A tryptophan set in a β-strand, with a loop phenylalanine close by and glutamates along the same strand, marks the site studied here on a DUF6984 domain-containing protein from Hymenobacteraceae. The binder is a nanobody of 122 residues. All structures and effects on binding are computational predictions, and none has been measured.

Target sequence: MTKRPIKEQELNLVKHLLQLTSKLNFDLTKFTTVIELEDGGMGSIRFINNKPARVYGTDLVQVEYIDEDKVPVLITVTIGNHQELFELEFWKVDFGKLLRNPNPSEITIKN

Starting nanobody: QVQLQESGGGSVQAGGSLKLSCAASGRFSDDTQIGWFRQAPGQDREFVATILGLTTTYYADSVKGRFTISRDNAKNTGYLQMNSLKPEDTAVYYCAAKEYIDRNRGVIETYWGQGTQVTVSS

Numbering is sequential along each chain and follows no antibody scheme. At the outset, binder Q33, T50 and L52 meet target W91, while binder Q33, F37, A96, K98 and T110 surround target F95. Every substitution is made in the binder, and each design is compared with the baseline, the best sequence up to that point.

## Design 1: A96->L and Y100->M

This CDR3 pair is predicted to be very harmful to binding. Originally, A96 rests against target F95, and Y100 hydrogen-bonds to target E87 and E89. The variant cannot be placed on the target with confidence. Leucine may crowd F95, and methionine lacks the tyrosine hydroxyl, but the two effects cannot be separated.

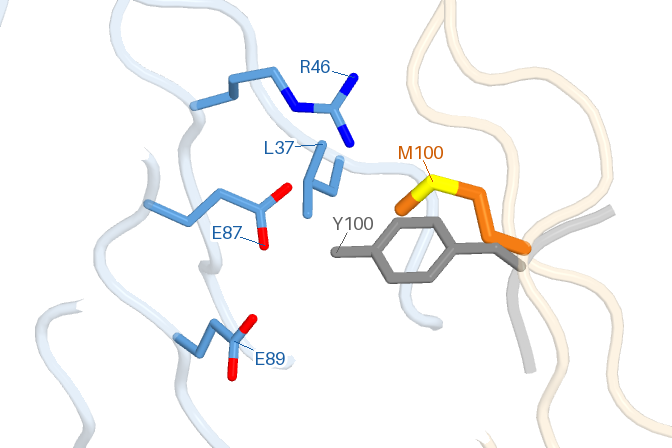
Y100->M is shown near target L37, R46, E87 and E89, with the old side chain gray, the new one orange and target residues blue. These views use one predicted model apiece and draw its polar contacts as dashes; the discussion ignores those that don't recur across predictions.

## Design 2: R105->S

The predicted outcome of R105->S, in CDR3, is a gain over the baseline. Both arginine and serine only graze target M1 and R46, so removing a positive charge near R46 may be what helps. Binder T50 and N104 pick up contacts with target V93 and V55, respectively, while binder F47 leaves V93 and binder G106 loses its backbone hydrogen bond to target E38. S105 is carried forward.

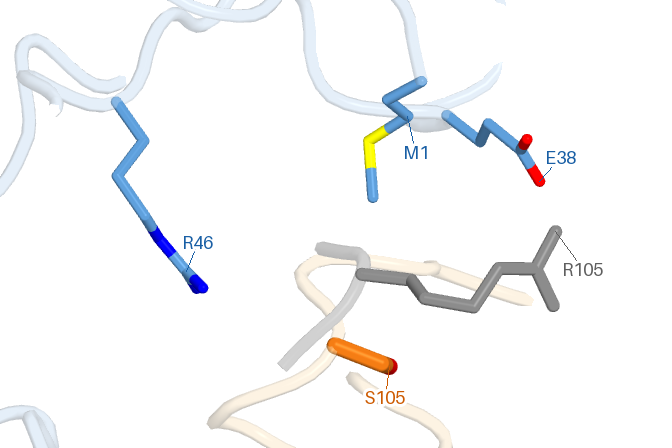
R105->S is shown with target M1, E38 and R46.

## Design 3: G35->D and K98->V

In the model, G35->D in CDR1 and K98->V in CDR3 together reduce binding sharply. Aspartate presses against target F95, which glycine only skims. Valine keeps the lysine's contacts with target W91 and F95 but falls short of target M42. Binder Q33 also leaves F95, and binder R103 loses its bonds to target R46 and E87. A carboxylate against an aromatic ring and a shortened, uncharged position 98 are both plausible causes.

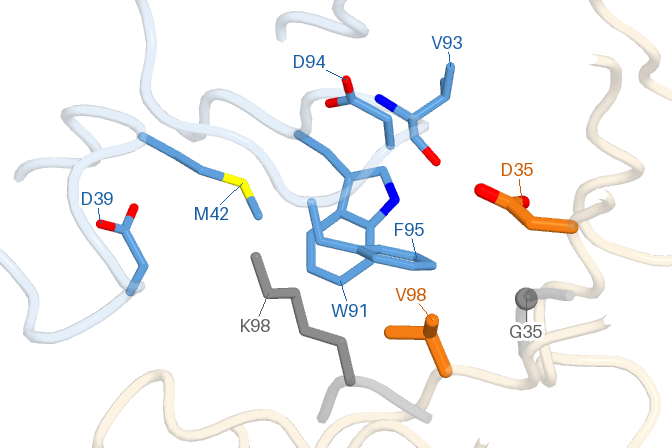
K98->V and G35->D are shown with target D39, M42, W91, V93, D94 and F95.

## Design 4: K98->D and I108->S

The predicted affinity of this double CDR3 variant is far below that of the baseline. K98 ordinarily lies against target M42, W91 and F95, and I108 against target D39 and W91. With both replaced, no reliable binding arrangement emerges. Each substitution removes nonpolar surface beside W91, and the aspartate also reverses a charge near an acidic loop, so either could be responsible.

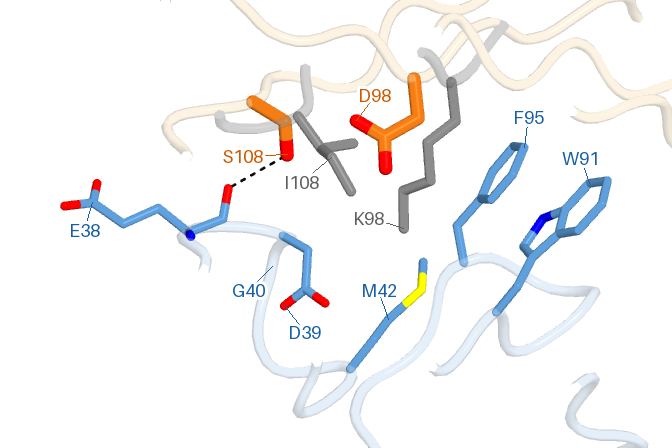
I108->S and K98->D are shown with target E38, D39, M42, W91 and F95.

## Design 5: I108->H

With I108->H alone, the binder is predicted to underperform the baseline by a wide margin. Histidine still meets target W91, but the contact with target D39 and the main-chain hydrogen bond to target E38 disappear. A flat, polar ring seems a poor fit where an aliphatic side chain holds CDR3 against this loop. New contacts from binder Y58 to target K110 and binder W112 to target F95 do not compensate.

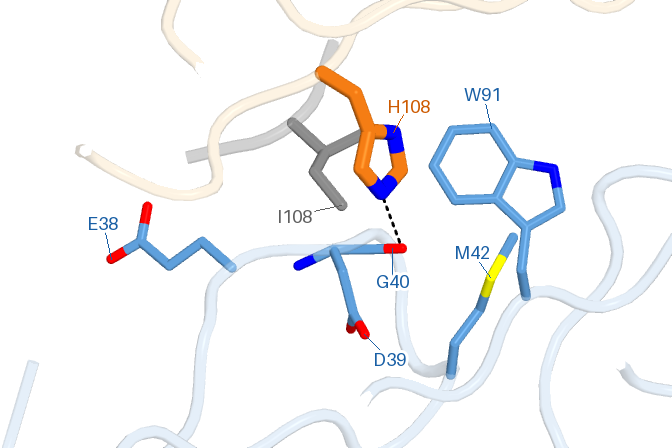
I108->H is shown with target E38, D39, M42 and W91.

## Design 6: T50->W

With T50->W, in CDR2, the nanobody is expected to bind much less tightly. The small threonine sits against target V93, whereas the tryptophan variant has no dependable placement on the target. There is probably no room for an indole here.

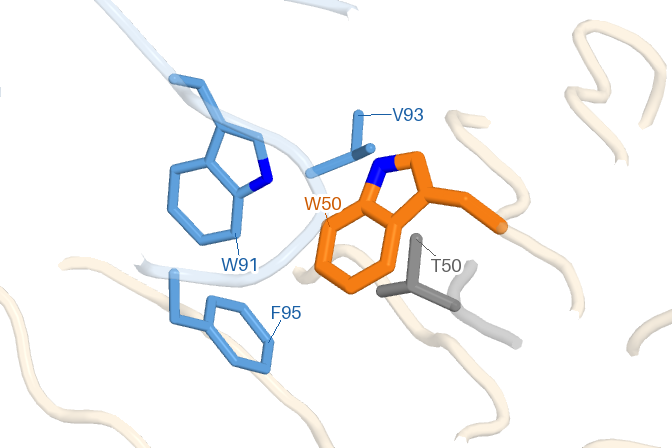
T50->W is shown with target W91, V93 and F95.

## Design 7: Y100->D

For predicted binding, Y100->D is severely harmful. Tyrosine hydrogen-bonds to target E89 and leans on target W91. Aspartate does neither and brings a negative charge close to target E87. Binder Q33 loses its hydrogen bond to W91, and binder R103 its salt bridge to E87. This acidic strand appears to suit an aromatic hydrogen-bond donor and to repel a carboxylate.

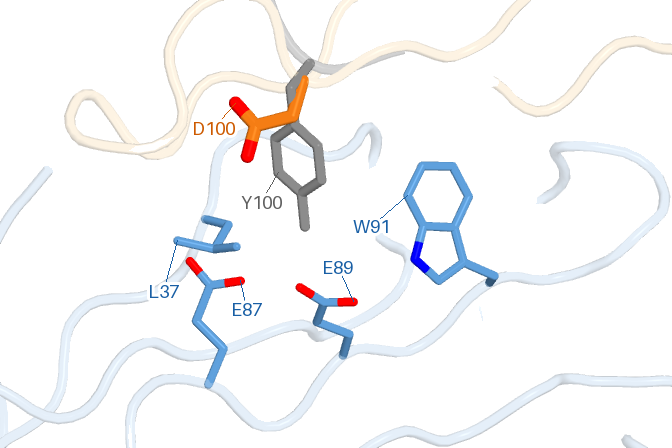
Y100->D is shown with target L37, E87, E89 and W91.

## Design 8: N104->S

The computed outcome of N104->S, in CDR3, is about even with the baseline. Serine preserves the asparagine's backbone hydrogen bond to target R46 and its contact with target V55. It adds a hydrogen bond to the backbone of target Y56, while binder R103 loses its own backbone bond to R46. The two small polar residues seem interchangeable, and N104 stays.

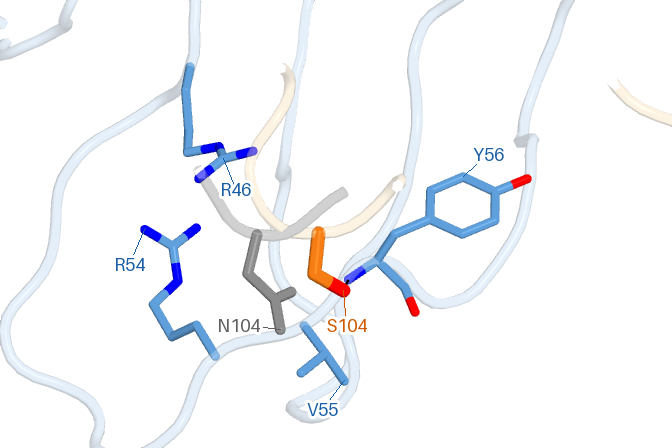
N104->S is shown with target R46, R54, V55 and Y56.

## Design 9: Y100->D and N104->H

Together, these substitutions greatly reduce modelled binding. Histidine keeps the asparagine's contacts with target R46 and V55, but D100 makes no lasting contact in place of the tyrosine's with target E89 and W91. Binder Q33 loses its hydrogen bond to W91, and binder I108 leaves that ring. Y100->D is very damaging alone and could account for the result, so the histidine's own effect is unresolved.

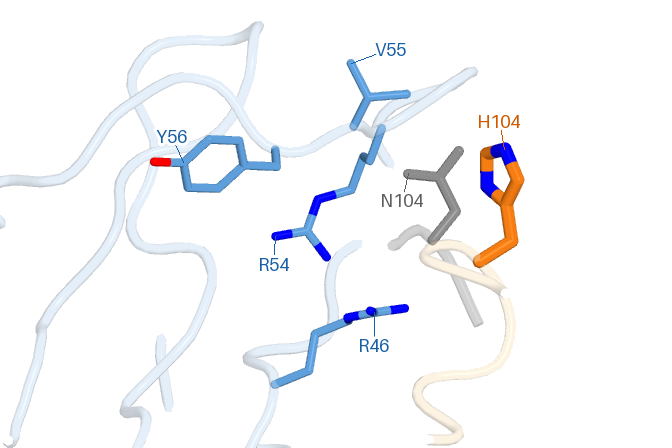
N104->H is shown with target R46, R54, V55 and Y56.

## Design 10: K98->R

The K98->R variant has a higher predicted affinity than the baseline. Arginine retains the lysine's contacts with target M42, W91 and F95 and adds a hydrogen bond to the backbone of target K92. Its flat guanidinium group is well suited to lying among aromatic rings while donating to a carbonyl, which may explain the gain despite the loss of binder R103's backbone bond to target R46. R98 joins S105 in the baseline.

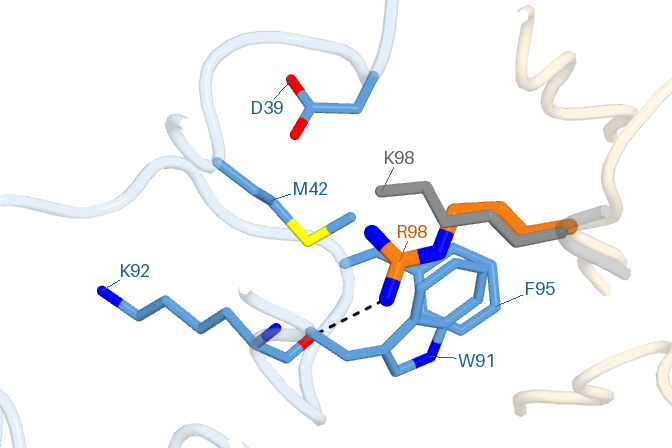
K98->R is shown with target D39, M42, W91, K92 and F95.

## Design 11: T56->N

With T56->N, in CDR2, the binder is predicted to track the baseline closely. Threonine has no persistent contact with the target, and asparagine only brushes target L74 and K110. This peripheral position seems to contribute little, and the baseline is unchanged.

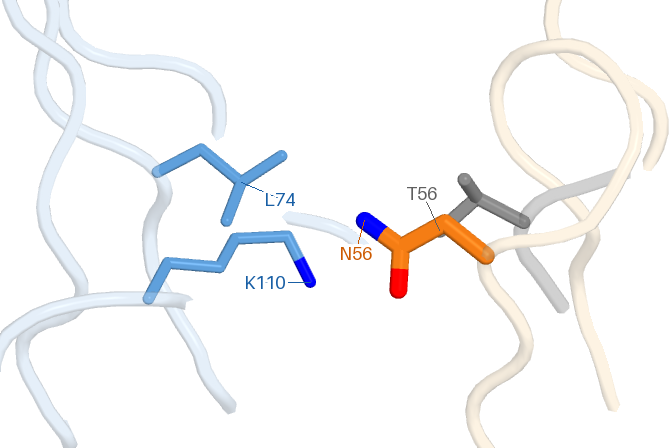
T56->N is shown with target L74 and K110.

## Design 12: N104->F

With N104->F, the nanobody is expected to bind less tightly. In the current baseline, N104 touches target V55, bonds through its backbone to target R46 and hydrogen-bonds to the backbone of target Y56. Phenylalanine keeps only the V55 contact. Its ring cannot replace the polar side chain, and its bulk may pull the main chain away from R46.

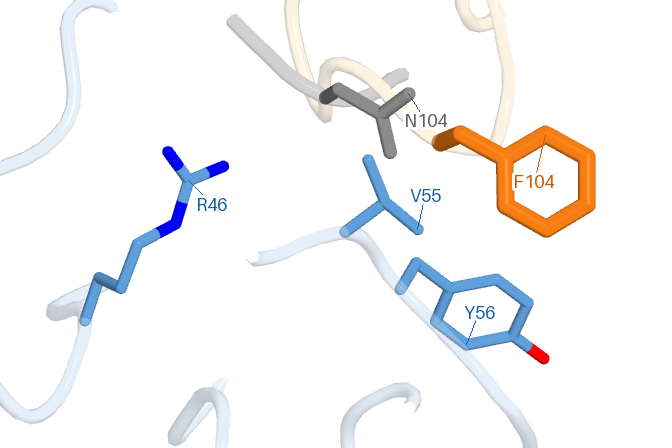
N104->F is shown with target R46, V55 and Y56.

## Design 13: N104->G

N104->G is predicted to be detrimental to binding. Glycine keeps the backbone bond to target R46 but has no side chain to reach target V55 or Y56. Taken with the serine and phenylalanine variants, this suggests that the position benefits from both touching V55 and offering a polar group.

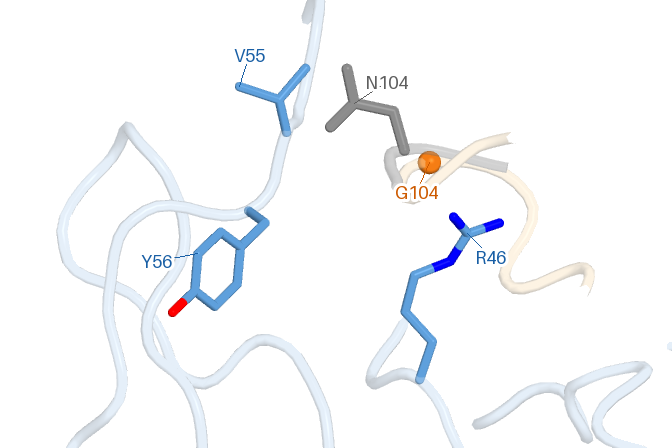
N104->G is shown with target R46, V55 and Y56.

## Design 14: Y58->D

The modelled outcome of Y58->D, in CDR2, is a loss against the baseline. Tyrosine spans target P72 and V93, whereas aspartate reaches only P72. A short, charged side chain probably covers this nonpolar patch poorly.

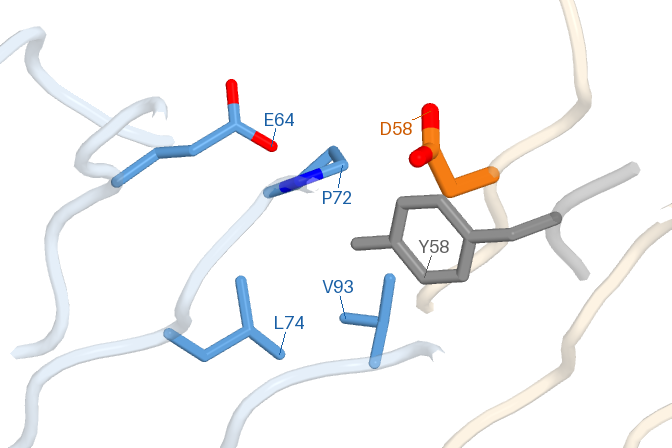
Y58->D is shown with target E64, P72, L74 and V93.

## Design 15: R98->Y and I108->L

This pair strongly reduces predicted binding. Tyrosine still meets target M42, W91 and F95, but hydrogen-bonds to the backbone of target D39 instead of K92. Leucine reproduces the isoleucine's contacts. Elsewhere, binder Y100 leaves W91, binder Q33 loses its hydrogen bond to it, and binder N104 leaves target V55. The lost positive charge or altered side-chain shapes may unsettle the interface, but neither substitution is isolated.

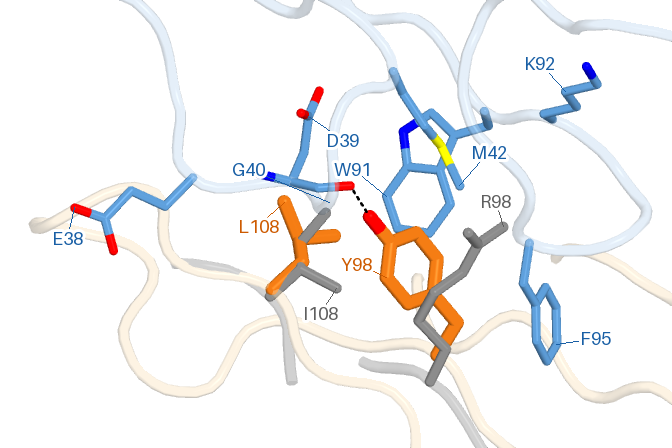
R98->Y and I108->L are shown with target D39, M42, W91, K92 and F95.

## Design 16: T56->N and I108->V

The computed affinity of this variant exceeds that of the baseline. N56 again lightly touches target L74 and K110. Valine keeps the isoleucine's main-chain bond to target E38 and its contacts with target D39 and W91. Because T56->N alone makes little difference, the gain probably comes from I108->V, although the contacts do not explain it. The smaller β-branched side chain may simply fit more easily. Both substitutions are carried forward.

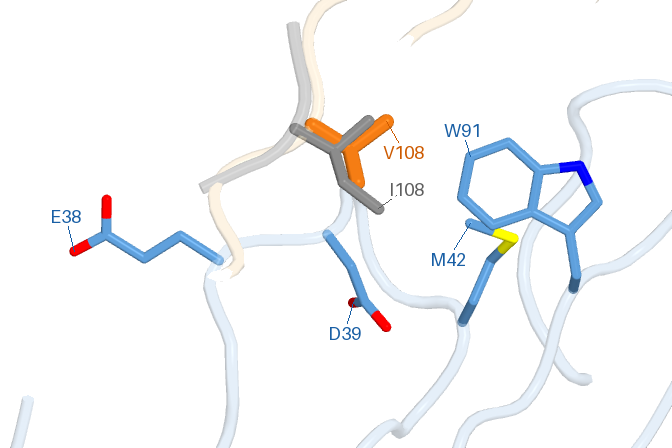
I108->V is shown with target E38, D39, M42 and W91.

## Design 17: L52->V and S105->T

With L52->V in CDR2 and S105->T in CDR3, the binder is predicted to underperform the baseline. Leucine contacts target V93, whereas the shorter valine contacts target L74 instead. Threonine, like serine, only skims target M1, L37 and R46. The clearer contact change is at position 52, but the loss cannot be assigned to either substitution alone.

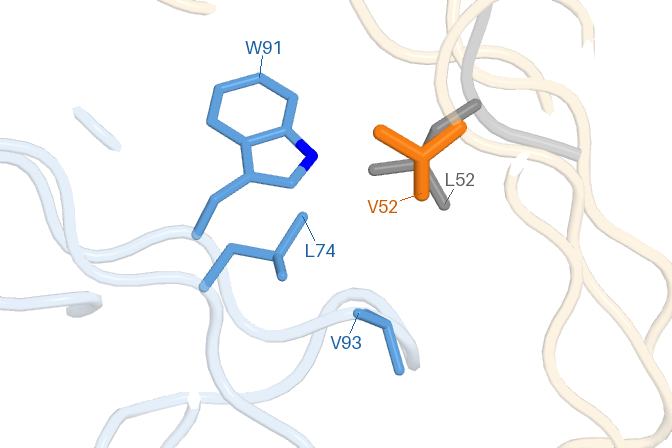
L52->V and S105->T are shown with target L74, W91 and V93.

## The resulting binder

The best sequence is design 16, which carries T56->N, K98->R, R105->S and I108->V. It is predicted to bind far better than the starting nanobody, and its interface is modelled with confidence.

Final nanobody: QVQLQESGGGSVQAGGSLKLSCAASGRFSDDTQIGWFRQAPGQDREFVATILGLTNTYYADSVKGRFTISRDNAKNTGYLQMNSLKPEDTAVYYCAAREYIDRNSGVVETYWGQGTQVTVSS

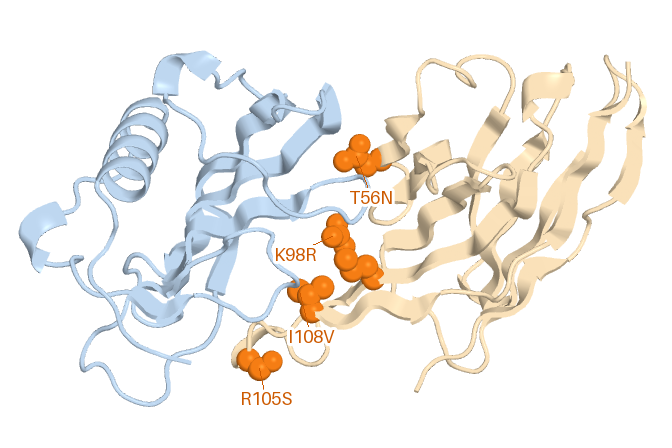
The final complex is shown with the target pale blue, the binder pale orange and the side chains that differ from the start as orange spheres.

## What the predictions favor

The interface centers on target W91 and F95, enclosed by binder Q33, F37, A96, R98, Y100, V108 and T110. At binder position 98, the predictions favor a long, positive side chain, with arginine ahead of lysine. At 100 they favor tyrosine, which touches target W91 and hydrogen-bonds to target E89, while neighboring binder R103 forms salt bridges with target E87 and E89. At 108 they favor a compact, β-branched aliphatic residue with its backbone bonded to target E38.

Around this core, binder position 104 does best with a small polar residue, asparagine or serine, and 105 does better with serine than arginine. Target V93 is covered by a small residue at binder position 50, leucine at 52 and tyrosine at 58. Binder position 56 accepts threonine or asparagine.

The predictions disfavor aspartate at binder position 58 or 100, tryptophan at 50, histidine at 108, and phenylalanine or glycine at 104. Every design that removes the positive charge at 98 also fares much worse, although each carries a second substitution.